The binder in this study, a nanobody, covers a surface of helices and adjoining loops on a nuclear receptor domain-containing protein from a mollusc. All structures and binding outcomes here are computed, not measured.

Target: MATDIVTAERPVNCKKSDAVCLVCGDRASGKHYGVLSCDGCRGFFKRSIRRNLDYVCKESGACVVDIARRNQCQACRFRKCLDMKMNKDGE

Starting nanobody: QVQLVESGGGLVQAEGSLRLSCLVSGDISSFFSLGWYRQAPGKQREFVARILPHDYINYADSVRGRFTISKDNSKKTLYLQMGSLQPEDTAVYYCRLIDSGPYWGQGTQVTVSS

This is the structural model for those sequences.
Amino acid sequence: MATDIVTAERPVNCKKSDAVCLVCGDRASGKHYGVLSCDGCRGFFKRSIRRNLDYVCKESGACVVDIARRNQCQACRFRKCLDMKMNKDGE
Amino acid sequence: QVQLVESGGGLVQAEGSLRLSCLVSGDISSFFSLGWYRQAPGKQREFVARILPHDYINYADSVRGRFTISKDNSKKTLYLQMGSLQPEDTAVYYCRLIDSGPYWGQGTQVTVSS
């Protein structure tokens, strides 16, 4: 049954699966590099900065980054990681 | 269209210093990432340093602690301050606009004598 009053802004316990990745909207596994993120975006950001990987956007720098499309443009995914303030000094 | 022009290269003795500059011109409204790369004779071009959005900076391990990347947005200029130079730093250094396409400068030669 749809009951909107139970899951909204109540300070009660949140389901662990309710946390969403600020980069792509997938289920977040926790805070990584200072930002609530999924394991996929965690690993992607880690590789990007550890290996100093460069990405080129084939479009106009505004590709959609969501679960279905996050692997279609690595440049825009990395850009969104940075826009959400992921950085290696964040805990 | 974007143009990148490097300058500041030259001949310097080991342990010396040089400052490279890269003037960025043209329509850059969608770019946010600038970097330095280098290519020694007979080797592939390699990453040196980059500035990413929100001034996040990466260095190659071989230059960390010796080189400093910076930029001046009002002058549209990217800098590479190179210190403690060694003969293995000898290369053509290239400036690159990274994430809006593979825009490269023509390169500036850095030669470090022992």
């Amino acid at each position: 049954m749809a009951t909107d009053i139970v899951t909204a802004e109540r300070p009660v316990n949140c389901k662990k699966s309710d946390a969403v990745c600020l980069v792509c909207g997938d289920r977040a596994s926790g805070k990584h590099y200072g930002v609530l993120s999924c394991d996929g975006c965690r690993g992607f950001f880690k590789r990007s900065i550890r290996r100093n990987l460069d990405y080129v956007c084939k479009e106009s720098g505004a590709c959609v980054v969501d679960i279905a499309r996050r692997n279609q443009c690595q440049a825009c995914r990395f850009r969104k990681c940075l826009d959400m303030k992921m950085n290696k000094d964040g805990e | 269209q974007v143009q990148l022009v490097e300058s500041g290269g030259g001949l310097v003795q080991a342990e010396g210093s040089l400052r490279l500059s890269c003037l960025v011109s043209g329509d850059i409204s969608s770019f946010f990432s600038l970097g330095w790369y280098r290519q020694a004779p007979g080797k592939q071009r390699e990453f040196v340093a980059r500035i990413l959005p929100h001034d996040y900076i990466n260095y190659a391990d071989s230059v960390r602690g010796r080189f400093t990347i910076s930029k001046d947005n009002s002058k549209k200029t990217l800098y590479l301050q190179m210190g403690s130079l060694q003969p293995e730093d000898t290369a053509v250094y290239y400036c690159r606009l990274i994430d809006s396409g593979p825009y490269w400068g023509q390169g500036t030669q850095v030669t470090v004598s022992s």

Residues are numbered sequentially along each chain, not by an antibody scheme. The model cannot place the starting nanobody with confidence. Each candidate is made from, and compared with, the best design so far, called the parent.

## Candidate 1

Mutating binder Pro53 to Leu, in CDR2, is predicted to be advantageous. A defined pose appears, with the leucine against target Arg79 and Leu82. Its longer, nonpolar side chain probably suits that helix face better than proline's ring. This becomes the parent.

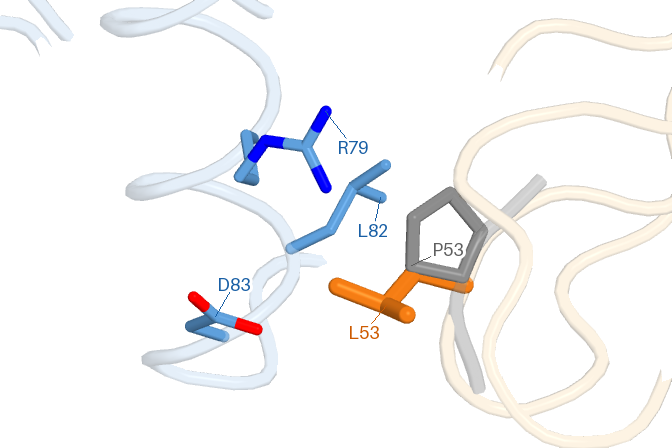
Pro53 to Leu near target Arg79, Leu82 and Asp83, with the old side chain gray, the new one orange and target residues blue. Only one of the repeated predictions is pictured each time, with dashes for its possible hydrogen bonds; the discussion ignores those that don't recur across predictions.

## Candidate 2

With Leu52 to Phe and Tyr56 to Met, both in CDR2, the nanobody is less likely to bind, by the model. Phe52 keeps leucine's contacts with target Phe78 and Leu82. Met56 loses tyrosine's contact with target Leu82 and its hydrogen bond to the target Lys88 backbone. Those losses may matter, but neither mutation is isolated. The parent stays.

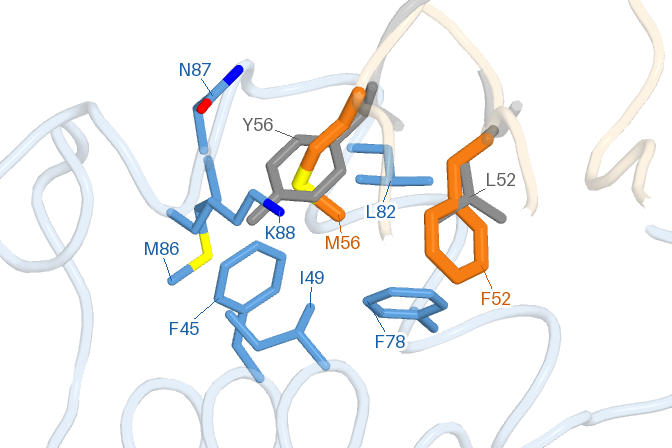
Leu52 to Phe and Tyr56 to Met near target Phe45, Phe78, Leu82 and Lys88.

## Candidate 3

Asn58 to Gln in CDR2, together with Ile98 to Val in CDR3, is predicted to be advantageous. Asn58 only grazes target Ile49 and Asn52. Glutamine, one carbon longer, rests against Ile49 and hydrogen-bonds to its backbone and to Asn52. Binder position 98 still just brushes target Asp54, Tyr55 and Val56. The contacts point toward glutamine without separating the two mutations, and both carry forward.

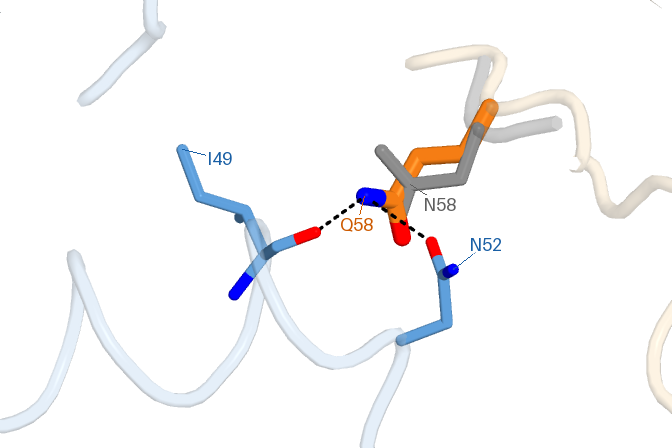
Asn58 to Gln beside target Ile49 and Asn52.

## Candidate 4

By the model, Phe32 to Leu in CDR1 makes binding more likely. Phenylalanine lies against target Phe78, Arg79 and Leu82, whereas leucine meets Ala75 and Arg79. Binder Asp99 gains a salt bridge with target Arg79, and binder Arg50 a hydrogen bond to the target Ser48 backbone. The smaller side chain may let the surfaces settle together. Leu32 is kept.

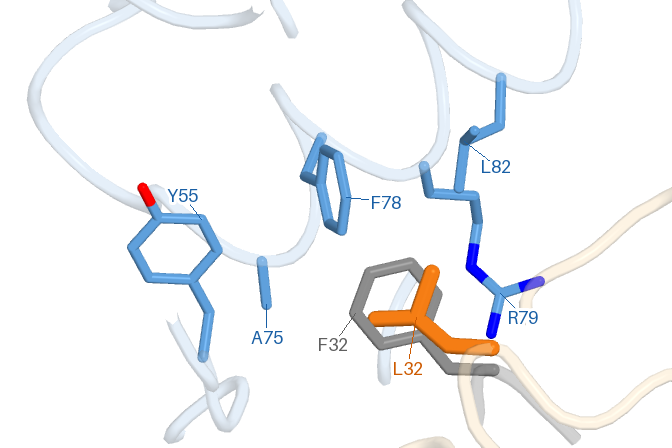
Phe32 to Leu near target Ala75, Phe78, Arg79 and Leu82.

## Candidate 5

Leu52 to Asp with Tyr56 to Ile is predicted to be severely damaging. No reliable pose remains. Aspartate would put a charge against nonpolar target Phe78 and Leu82, and isoleucine has no hydroxyl to offer the target Lys88 backbone. Either could be responsible, and neither is kept.

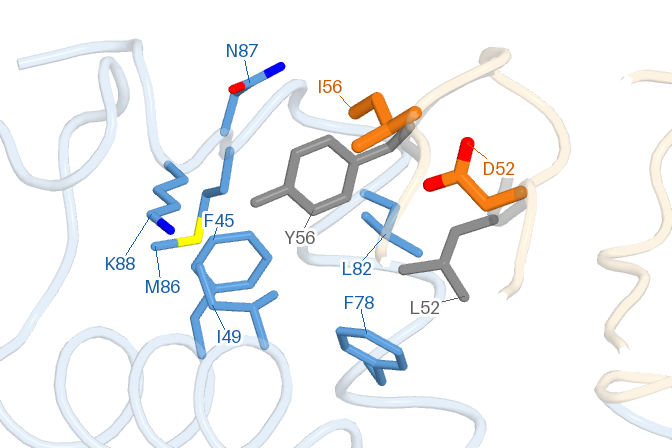
Leu52 to Asp and Tyr56 to Ile, laid onto the parent's pose near target Phe78, Leu82 and Lys88.

## Candidate 6

Combining Leu32 to Phe with Gln58 to Lys makes binding far less likely, by the model. The nanobody can no longer be placed confidently. Phe32 undoes a favorable change, while lysine replaces the amide that bonds to target Ile49 and Asn52. Their separate effects are unknown, and the parent stands.

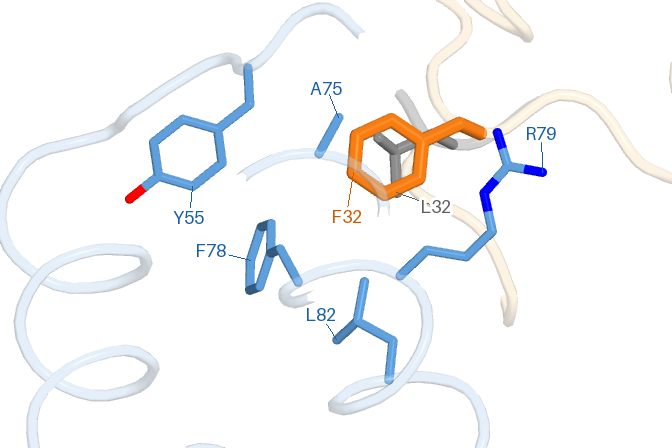
Leu32 to Phe near target Ala75, Phe78 and Arg79.

## Candidate 7

In CDR3, Ser100 to Arg is predicted to be advantageous. Serine touches only target Ser60, while arginine also reaches Glu59. A long, positive side chain plausibly suits this acidic spot, although no salt bridge is seen. Arg100 joins the parent.

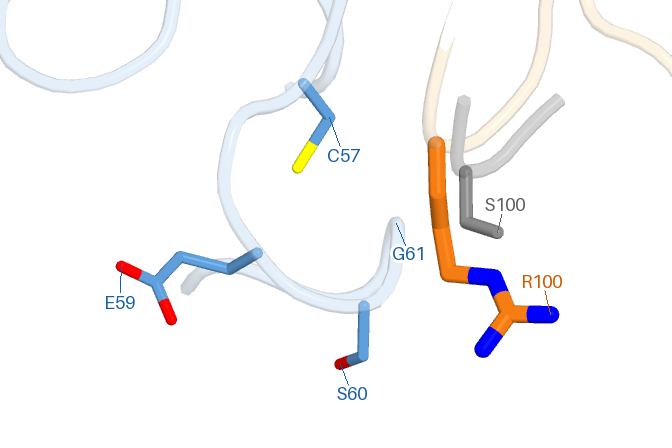
Ser100 to Arg beside target Glu59 and Ser60.

## Candidate 8

Phe31 to Ile, in CDR1, is predicted to be tolerated, with essentially no change. Neither side chain makes lasting contact with the target. Elsewhere, gains and losses may cancel: binder Arg50 forms a salt bridge with target Asp54, while binder Arg100 leaves target Glu59. The parent keeps Phe31.

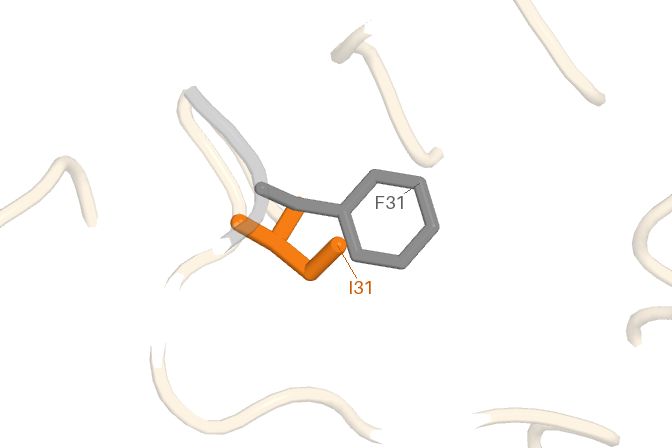
Phe31 to Ile, with no target residue close enough to draw.

## Candidate 9

The CDR2 pair His54 to Tyr and Gln58 to Asn is less likely to bind, by the model. Tyrosine preserves histidine's contact with target Leu82 and its hydrogen bond to Asp83. Asparagine falls short of the hydrogen bonds to target Ile49 and Asn52, making it the likelier, though unproven, cause. Both are dropped.

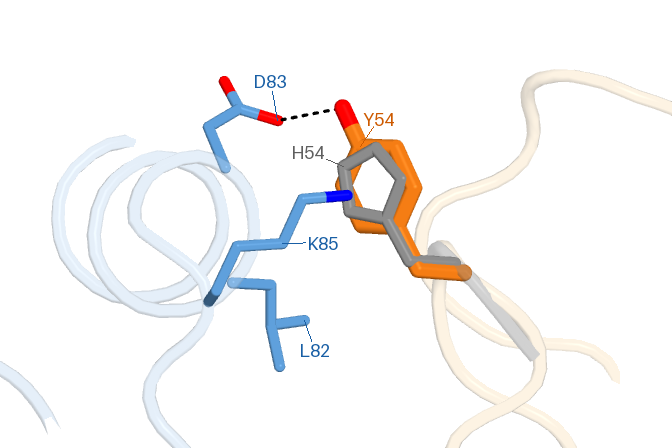
His54 to Tyr near target Leu82, Asp83 and Lys85.

## Candidate 10

Tyr56 to Arg, on its own, is predicted to be severely damaging. The parent's tyrosine sits against target Phe45, Leu82 and Asn87 and hydrogen-bonds to the Lys88 backbone. With arginine, the pose becomes uncertain. The site appears to favor an aromatic ring with a polar tip, and a positive charge near target Lys88 may add to the cost. Tyr56 stays.

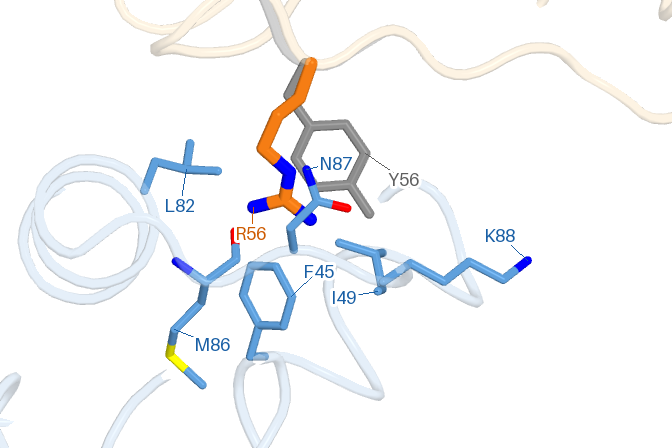
Tyr56 to Arg, laid onto the parent's pose near target Phe45, Leu82, Asn87 and Lys88.

## Candidate 11

Leu53 to Phe plus Tyr56 to Gly leaves the nanobody much less likely to bind, by the model. Glycine holds none of tyrosine's contacts, and the pose moves. Phe53 now meets target Ile49, Phe78 and Leu82 but not Arg79. The result fits a need for Tyr56, though phenylalanine may contribute. The parent is unchanged.

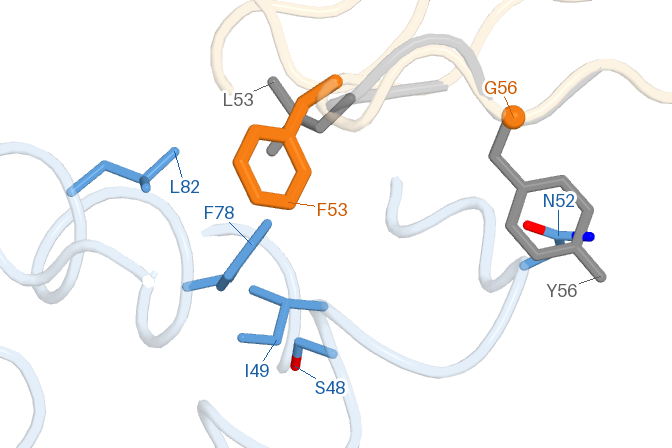
Leu53 to Phe and Tyr56 to Gly, with the parent laid onto the new pose near target Ile49, Phe78 and Leu82.

## Candidate 12

Reverting binder Leu53 to Pro is predicted to be strongly damaging. Proline still touches target Leu82 but loses Arg79, and binder Arg50 loses its hydrogen bond to the target Ser48 backbone. As in candidate 1, leucine's reach or its freer backbone seems important, and it is retained.

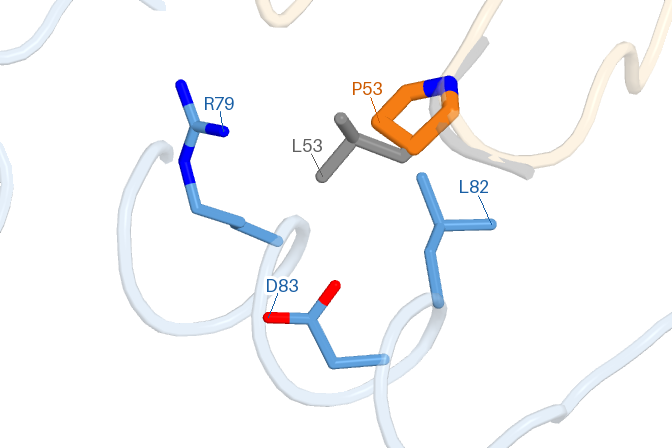
Leu53 to Pro near target Arg79, Leu82 and Asp83.

## Candidate 13

For His54 to Lys with Gly101 to Asp in CDR3, the model finds binding far less likely. Lysine touches target Asp83 but, despite the opposite charge, forms no salt bridge, and histidine's hydrogen bond and contact with target Leu82 vanish. Asp101 loses glycine's light touch on target Val56 and Cys57. The effects cannot be separated, and both mutations are discarded.

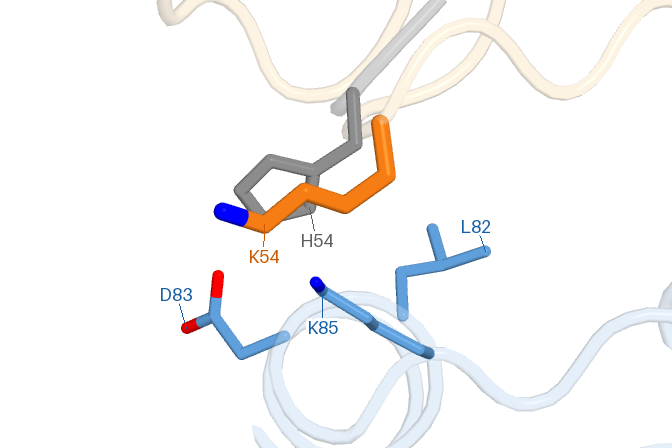
His54 to Lys near target Leu82, Asp83 and Lys85.

## Candidate 14

Shortening Leu32 to Val is predicted to be damaging. In this parent, leucine spans target Ala75, Phe78 and Arg79, while valine reaches only Arg79. Binder Tyr37, His54 and Gln58 each lose a hydrogen bond too. Since phenylalanine also fares worse, an intermediate size seems to fit best. Leu32 remains.

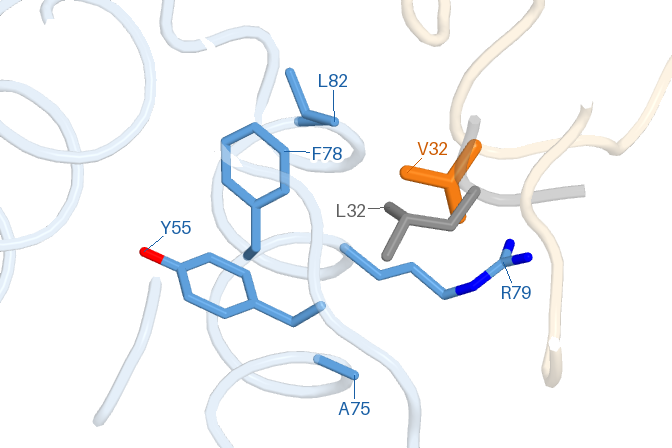
Leu32 to Val near target Ala75, Phe78 and Arg79.

## Candidate 15

Phe31 to Ile, now with Arg96 to Lys in CDR3, is more likely to bind, by the model. Ile31 still has no stable target contact. Lysine keeps arginine's salt bridge with target Asp54, which also gains a hydrogen bond from binder Ser33 and a salt bridge from binder Arg50. Because Ile31 alone was neutral in this same parent, lysine probably supplies the gain, perhaps by leaving more room around the aspartate. Both carry forward.

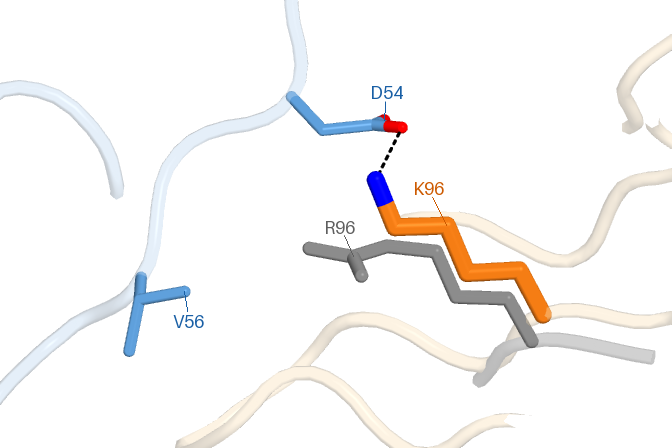
Arg96 to Lys near target Asp54 and Val56.

## Candidate 16

The mutation Gln58 to Tyr is predicted to be severely damaging. Tyrosine still touches target Ile49 but gives up the hydrogen bonds to Ile49 and Asn52. It bonds instead to the target Lys88 backbone, while binder Tyr56 loses that same bond, suggesting that the two rings compete. Gln58 stays.

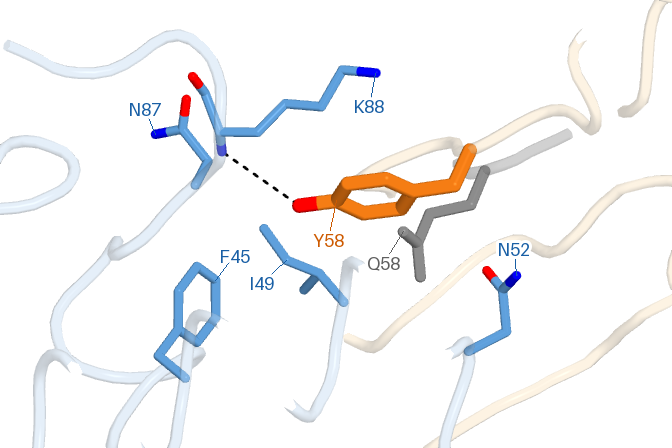
Gln58 to Tyr near target Ile49, Asn52 and Lys88.

## Candidate 17

Ser33 to His in CDR1, paired with Gln58 to Val, makes binding less likely, by the model. Histidine loses serine's hydrogen bond to target Asp54. Valine only skims target Ile49 and cannot replace glutamine's hydrogen bonds. Either loss could explain the decline, and neither mutation is adopted.

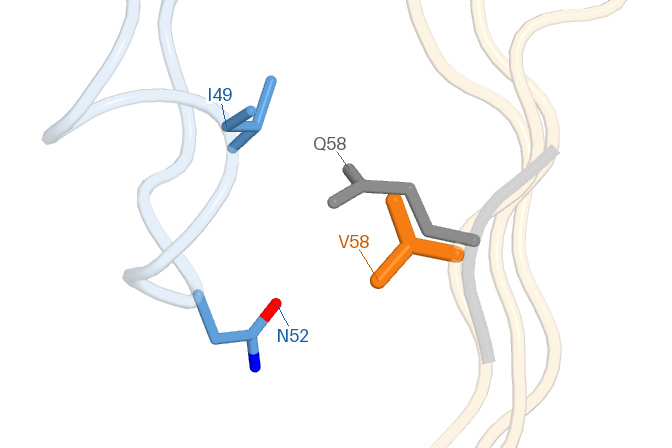
Gln58 to Val beside target Ile49 and Asn52.

## The resulting design

Candidate 15 is the best overall, with a confidently modelled interface, and is predicted to be far more likely to bind than the start. It carries Ile31, Leu32, Leu53, Gln58, Lys96, Val98 and Arg100.

Final nanobody: QVQLVESGGGLVQAEGSLRLSCLVSGDISSILSLGWYRQAPGKQREFVARILLHDYIQYADSVRGRFTISKDNSKKTLYLQMGSLQPEDTAVYYCKLVDRGPYWGQGTQVTVSS

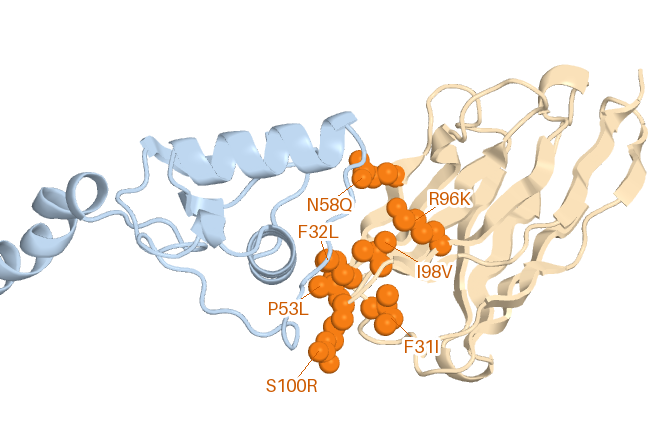
The final complex, with the target pale blue, the binder pale orange and side chains that differ from the start as orange spheres.

## What this target wants

The predictions favor leucines at binder positions 32, 52 and 53, covering the target helix at Ala75, Phe78, Arg79 and Leu82, with the clearest evidence for 32 and 53. They favor tyrosine at binder position 56 and glutamine at 58, both hydrogen-bonding to the target backbone. Binder His54 bonds to target Asp83, and binder Asp99 pairs with target Arg79. Target Asp54 suits positive and hydroxyl partners, here binder Arg50, Lys96, Ser33 and Tyr37. Arginine is favored at binder position 100, near target Glu59 and Ser60.

In the binder, the predictions argue against proline at 53, phenylalanine or valine at 32, arginine at 56 and tyrosine at 58. Charged replacements at 52, 54, 58 and 101 also warrant caution, though each was tried only alongside another mutation.